# Mutations in a nanobody designed against GlpE

The target was the thiosulfate sulfurtransferase GlpE from Eubacteriales.

Target sequence: MNGNWPLEITFENLDQMPPGLYLDIRDKASYLAGHHPRFMHAPLDQIGLWSKQLDRSRPIYLVCEHGDRAKAVALKLREQGYQAFSLIGGMYQYAMTFNPLYY

Starting nanobody, numbered sequentially rather than by an antibody scheme: EVQLVESGGGLVQAGGSLGLSCSASGLISDIISTGWYRQAPGKQREFVARINSGGRTYYADTVKGRFTISRDNAKNTVYLQMNSLKPEDTAVYYCSSLLRDGEMYWGQGTLVTVSS

Modelled complex:
Amino acid sequence: MNGNWPLEITFENLDQMPPGLYLDIRDKASYLAGHHPRFMHAPLDQIGLWSKQLDRSRPIYLVCEHGDRAKAVALKLREQGYQAFSLIGGMYQYAMTFNPLYY
Amino acid sequence: EVQLVESGGGLVQAGGSLGLSCSASGLISDIISTGWYRQAPGKQREFVARINSGGRTYYADTVKGRFTISRDNAKNTVYLQMNSLKPEDTAVYYCSSLLRDGEMYWGQGTLVTVSS
Repeated sequence: MNGNWPLEITFENLDQMPPGLYLDIRDKASYLAGHHPRFMHAPLDQIGLWSKQLDRSRPIYLVCEHGDRAKAVALKLREQGYQAFSLIGGMYQYAMTFNPLYY
Repeated sequence: EVQLVESGGGLVQAGGSLGLSCSASGLISDIISTGWYRQAPGKQREFVARINSGGRTYYADTVKGRFTISRDNAKNTVYLQMNSLKPEDTAVYYCSSLLRDGEMYWGQGTLVTVSS
């Protein structure tokens, strides 16, 4: 991936991005209530534990409820050399765009 | 907008040393981190090292102990000192700056060739 890396991407464009690691940083209750099937749980309050296992050679896609926290986390990870991106609008936008009755 | 210019690439024998420079111009007050990535032919770009505005450094495991990143704020220049070079270090080395808004800017790259 050459050129500028946009910090925020849309769910619509996610399938066009290179494969990577997909992390949902919401709390456990929110994750268990419904999450994108590709995203695994990596709660933000445990970032000190799970971020040590991250791989700088692959993209990292982050989602939260509305996008702001994931954006801040992606920026923090980029400072450390990770290829981090956030999903604009979060799970709220995903539900509004892609049929909130399933996943 | 930020412009980045790398220099210092070239041919070096295995076991040798080489220093790279990355000079920044433009909206440099917005830069919060600058670092180096490299790309060998047919491979994906990989992280090498970064230094943030507070001076904290990060290194890829494959270069720890051999490479050192540093910054001269007066010259808006970031340096990568590469020691104990191996043929596996052969790549185009790209400087990259991360801005406060999260956008990343890249230089055009400088070729480093390590002969066996």

All structures, and all gains or losses in binding, were computational estimates rather than measurements.

## Trial 1: Y58R

Binder Y58, in CDR2, rested against target Q80. The Y58R variant was predicted to bind far less avidly than its parent, the starting design. It could not be placed reliably on the target and was dropped. One possible cause was repulsion between the new arginine and nearby target R56.

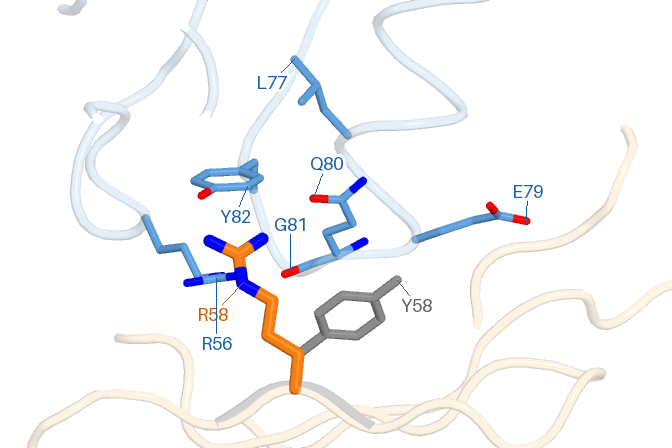
Y58R overlaid on the parent's pose near target R56, Q80 and G81, with the old side chain gray, the new one orange and target residues blue. In every panel, a dashed line is a polar contact in that particular model; the discussion ignores those that don't recur across predictions.

## Trial 2: Y58R+L98F+G102A

Y58R was combined with two CDR3 mutations. Binder L98 had contacted target L75, R78 and E79, and the G102 backbone had hydrogen-bonded to R78. For Y58R+L98F+G102A, computed binding was greatly weakened relative to the parent, which was retained. No dependable pose emerged. Because Y58R was damaging alone, the effects of the larger side chains at 98 and 102 could not be separated.

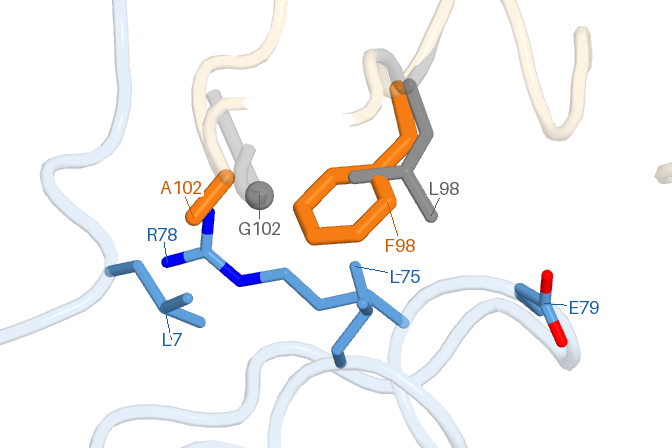
L98F and G102A overlaid on the parent's pose, with target L7, L75, R78 and E79.

## Trial 3: E103K

Binder E103, in CDR3, only grazed target W5, P6, L7 and R78. With its charge reversed by E103K, the binder was expected to bind less strongly. Its placement became uncertain, and the mutation was discarded. Lysine may have been a poor neighbor for the positively charged target R78.

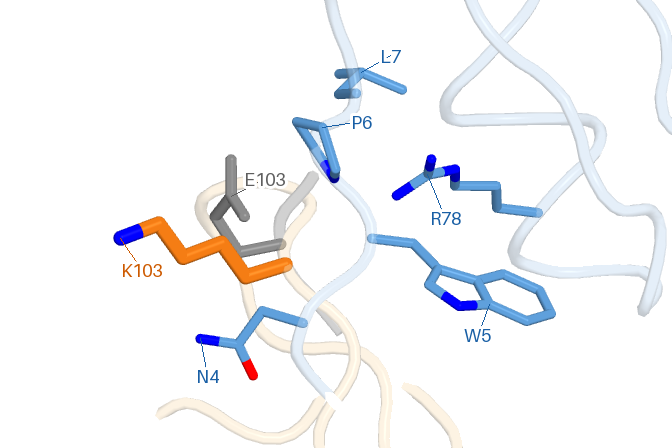
E103K beside target N4, W5, P6, L7 and R78.

## Trial 4: S53T

Binder S53, in CDR2, had no persistent contact with the target. The S53T variant was predicted to bind more avidly than the parent and replaced it.

T53 also made no lasting contact. Elsewhere, binder Y37 traded its hydrogen bond to the target G81 backbone for packing against W5, and binder Q39 gained a hydrogen bond to target N2. The added methyl group may have acted indirectly through loop shape, but the contacts gave no clear explanation.

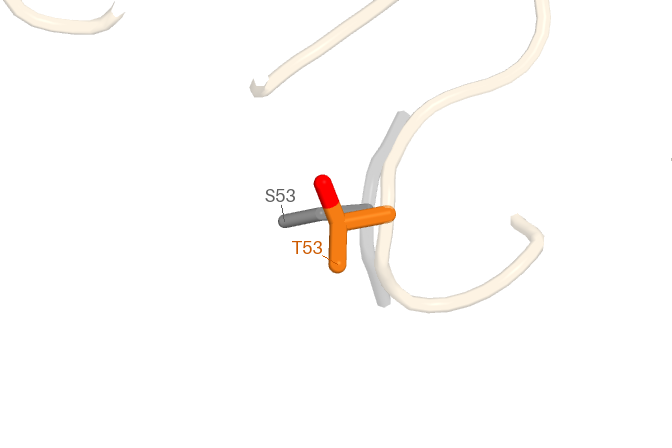
S53T, with no target residue near enough to be drawn.

## Trial 5: Y58D+L99I+E103D

In the parent, binder Y58 lay against target Q80, L99 in CDR3 brushed target L75, and E103 had no steady partner. For Y58D+L99I+E103D, computed binding was improved, and all three mutations were carried forward.

D58 formed a salt bridge with target R56, while D103 packed against target P6 and hydrogen-bonded to the L7 backbone. I99 made no stable contact. Binder Y37 regained its bond to target G81 and shifted its packing from W5 to Q83, and binder Q44 bonded to the target P19 backbone. Binder Q39 lost its bond to target N2, and binder R50 its packing against target E79. Charge pairing with R56 offered a reason for aspartate to suit position 58 better than arginine, although this trial isolated no single mutation.

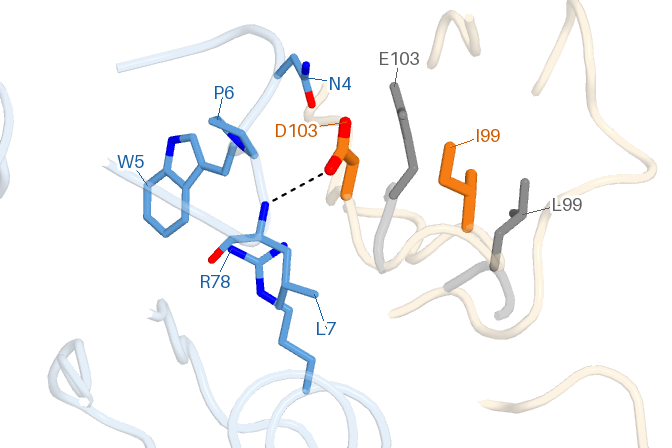
E103D and L99I, with target N4, W5, P6, L7 and R78.

## Trial 6: M104P

Binder M104, in CDR3, shared a backbone-to-backbone hydrogen bond with target W5 and leaned on R78. With M104P, the binder was expected to bind far less strongly, so the parent stayed. No reliable complex was obtained. Proline lacks an amide hydrogen and restricts the backbone, which probably disrupted the pairing with W5.

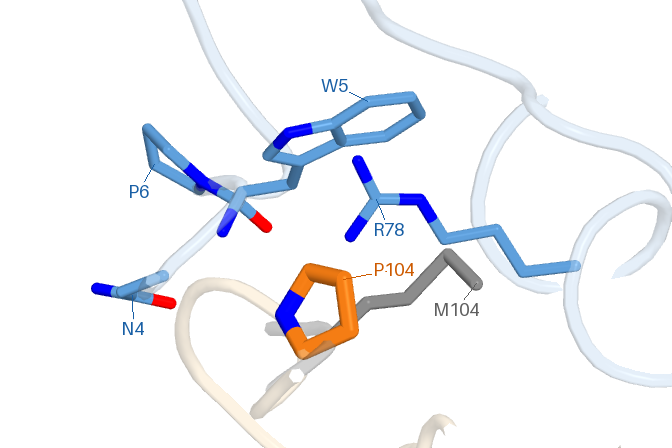
M104P overlaid on the parent's pose, with target N4, W5, P6 and R78.

## Trial 7: M104L

The same methionine, bonded to target W5 and packed against R78, was replaced by leucine. The M104L variant was predicted to bind far less avidly than the parent and was not kept. It too lacked a trustworthy pose. Leucine preserves both hydrophobicity and the backbone amide, so the loss suggested that methionine's unbranched, flexible shape mattered.

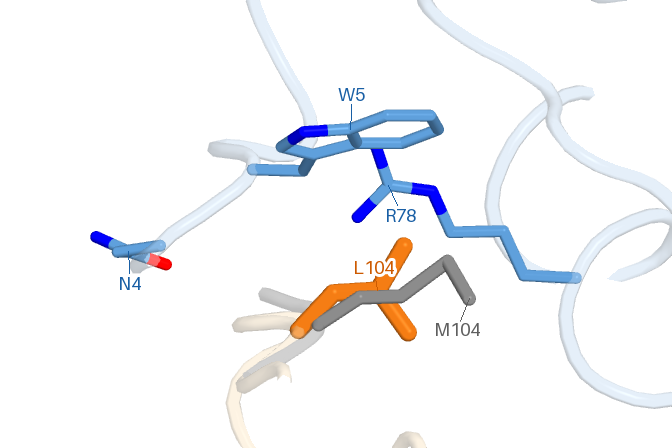
M104L overlaid on the parent's pose, with target N4, W5 and R78.

## Trial 8: S29F

Binder S29, in CDR1, did not consistently touch the target. For S29F, computed binding was weakened relative to the parent, and serine was retained. F29 found no steady partner either, although binder M104 gained packing against target W5. These contacts did not account for the decline.

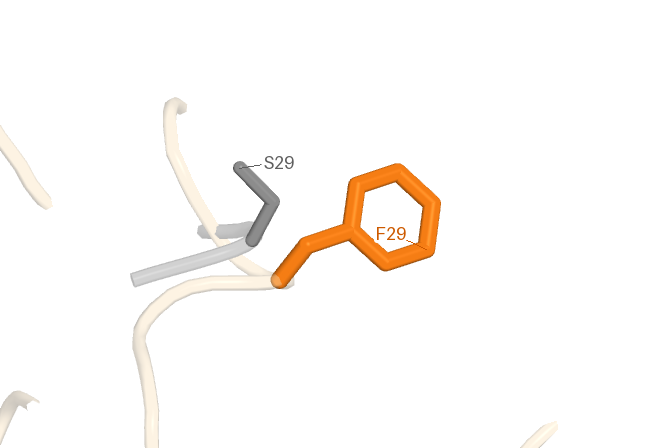
S29F, with no target residue within drawing distance.

## Trial 9: D103E

Binder D103 sat against target P6 and hydrogen-bonded to the L7 backbone. With the original residue restored by D103E, the binder was expected to bind far less strongly, and the parent stood. The variant had no well-defined pose. One extra methylene may have pushed the carboxylate out of bonding position. This reversion supported a contribution from E103D in trial 5.

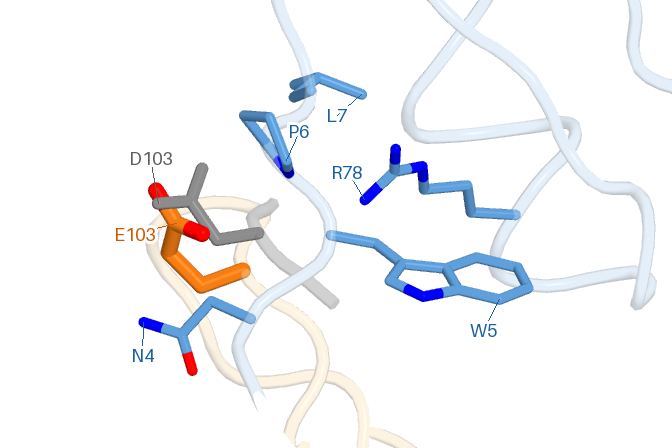
D103E beside target N4, W5, P6, L7 and R78.

## Trial 10: D103M

The same aspartate, with its contacts to target P6 and L7, was exchanged for an uncharged side chain. For D103M, computed binding was improved, and the variant became the parent.

M103 gave up the L7 hydrogen bond but lay along target N4, W5 and P6. Binder M104 added packing against W5, and the backbone of binder W106 switched its hydrogen bond from target G3 to N4. Broader packing on the target's N-terminal loop apparently outweighed the lost polar contact. Methionine may have offered reach similar to glutamate's without a charge to accommodate.

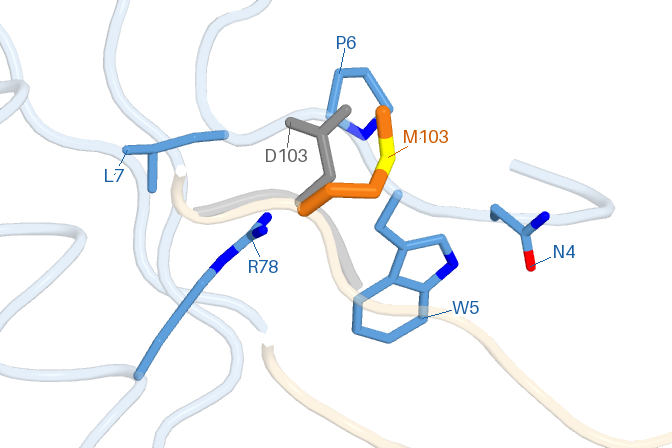
D103M with target N4, W5, P6, L7 and R78.

## Trial 11: M104S

Binder M104 now packed against both target W5 and R78 while keeping its backbone bond to W5. The M104S variant was predicted to bind less avidly than the parent and was set aside.

S104 preserved the backbone bond and formed a hydrogen bond to R78. The backbone of binder F47 changed partners from target R56 to S57. The new polar contact at 104 seemingly did not compensate for the packing lost with methionine.

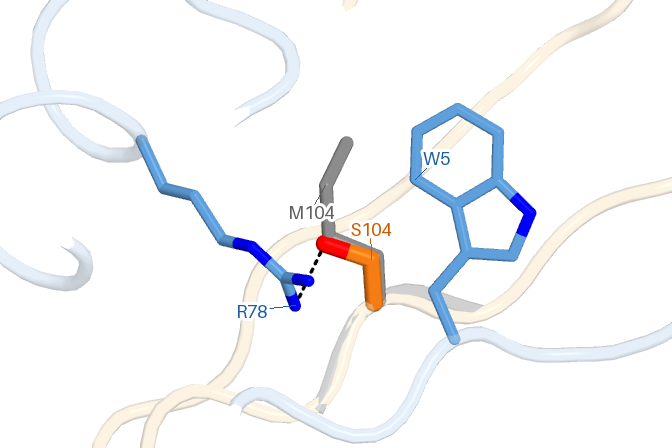
M104S with target W5 and R78.

## Trial 12: L98Q

Binder L98 rested on R78 and E79 in a target helix. With L98Q, the binder was expected to bind far less strongly, so leucine stayed. The variant could not be positioned with confidence. Although both target residues are charged, leucine probably covered the aliphatic parts of their side chains, a role less suited to a polar amide.

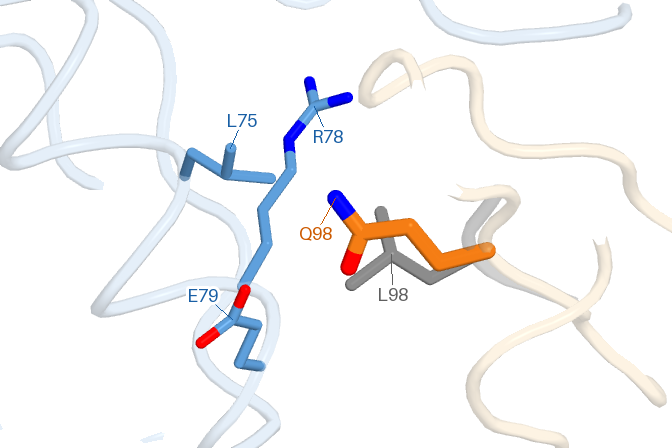
L98Q overlaid on the parent's pose, with target L75, R78 and E79.

## Trial 13: R100F

Binder R100, in CDR3, made only glancing contact with target L75. The R100F variant was predicted to bind less avidly than the parent and was dropped. F100 was just as marginally in contact with L75, so the ring gained no substantial hydrophobic packing. The contacts left the decrease unexplained.

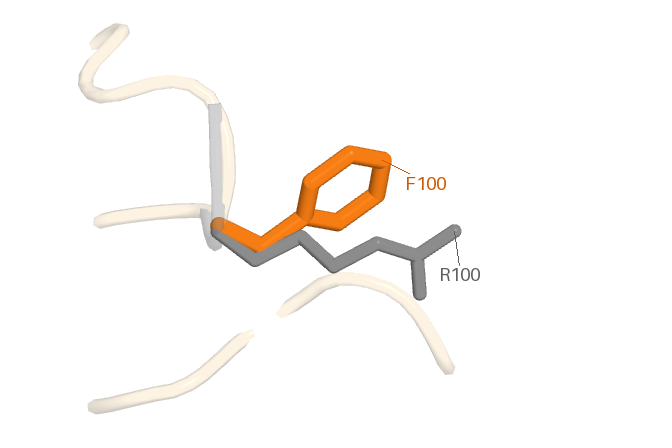
R100F, with no target residue close enough to appear.

## Trial 14: G102S

Binder G102 hydrogen-bonded through its backbone to target R78. For G102S, computed binding was greatly weakened relative to the parent, and glycine was kept. No convincing pose was found. The loop may have needed a backbone conformation favorable only to glycine, or lacked room for a side chain.

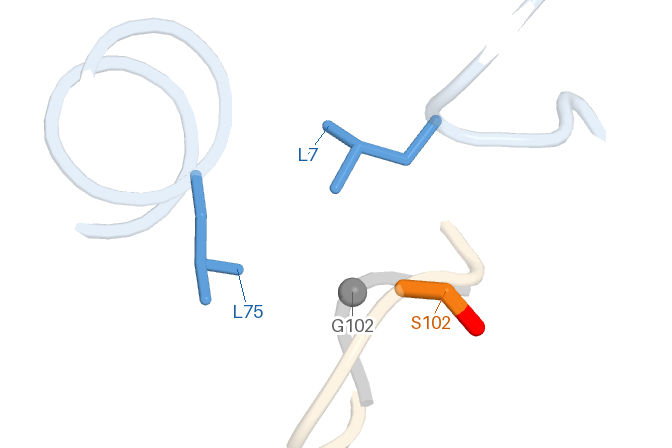
G102S with target L7 and L75.

## Trial 15: M103I

Binder M103 stretched across target N4, W5 and P6. With M103I, the binder was expected to bind far less strongly, and the parent was retained.

I103 contacted only N4, and the backbone bond of binder W106 moved back from target N4 to G3. The shorter, beta-branched isoleucine apparently could not follow the loop as methionine did, suggesting that hydrophobicity alone was insufficient.

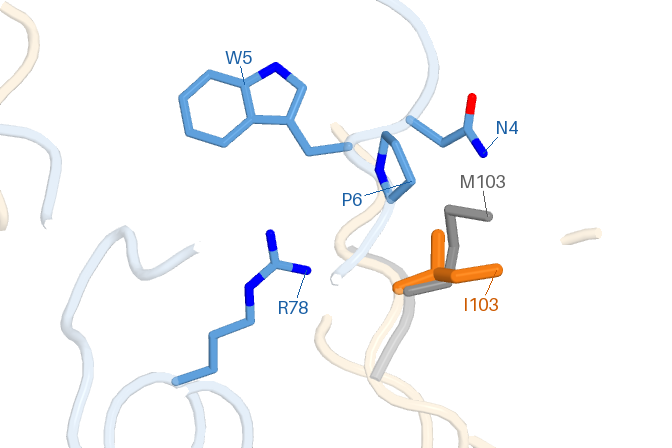
M103I with target N4, W5, P6 and R78.

## Trial 16: M104L

M104L was tested again, now in the parent carrying M103, where binder M104 touched target W5 and R78. The variant was predicted to bind less avidly than this parent and was not adopted.

L104 kept the backbone bond and packing with W5 but lost contact with R78. The backbone of binder F47 switched from target R56 to S57, and binder R50 gained a hydrogen bond to the target Q80 backbone. The penalty was milder than in trial 7, suggesting that it depended on the neighboring residue at 103. Leucine probably lacked the reach to engage W5 and R78 together.

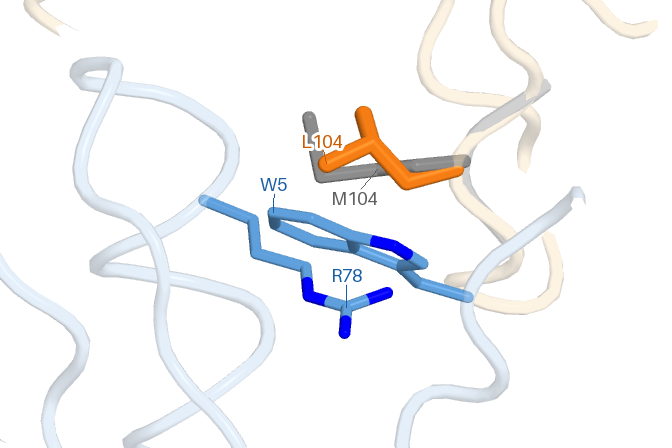
M104L with target W5 and R78.

## Final design: S53T+Y58D+L99I+E103M

The best design was the variant from trial 10. It was predicted to bind far more strongly than the starting nanobody, and its interface was modelled with confidence.

Final sequence: EVQLVESGGGLVQAGGSLGLSCSASGLISDIISTGWYRQAPGKQREFVARINTGGRTDYADTVKGRFTISRDNAKNTVYLQMNSLKPEDTAVYYCSSLIRDGMMYWGQGTLVTVSS

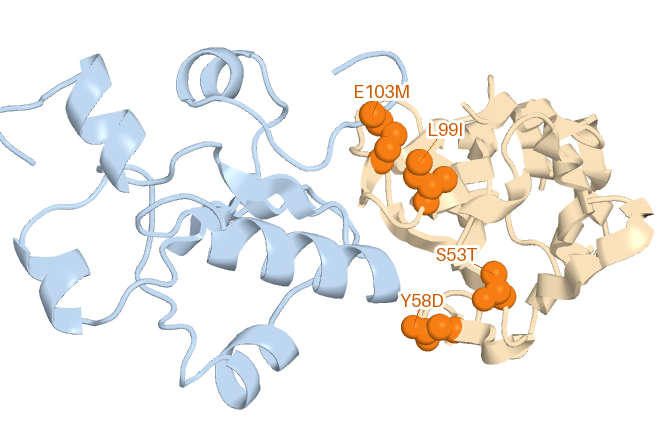
The final complex, with the target pale blue, the binder pale orange and the side chains changed by S53T+Y58D+L99I+E103M as orange spheres.

## What the predictions favored

The predictions favored a CDR3 that engaged both the target's N-terminal loop, at N4 to P6, and its helix, at R78 and E79. Long, flexible methionines did best at binder positions 103 and 104, with the 104 backbone paired to target W5. Leucine at 98 covered R78 and E79, and glycine at 102 offered its backbone to R78. Binder Y105 and W106 extended the contact along the loop, while I32 met the helix.

A second patch centered on target R56, which formed a salt bridge with binder D58 and hydrogen bonds with the backbones of binder F47 and Y59. An acidic residue at 58 appeared suitable, perhaps also offsetting the nearby positive charge of binder R50, though Y58D was never tested alone. Binder framework residues Y37, Q44 and R45 added hydrogen bonds to target G81, P19 and Q83, respectively. Threonine was preferred to serine at 53 without steady contact, and the contribution of I99 remained unknown.

The predictions argued against positive charge at binder positions 58 and 103, glutamine at 98, serine at 102, glutamate or isoleucine at 103, and proline, leucine or serine at 104. Phenylalanine was also disfavored at 29 and 100, where it found little or no target surface to cover.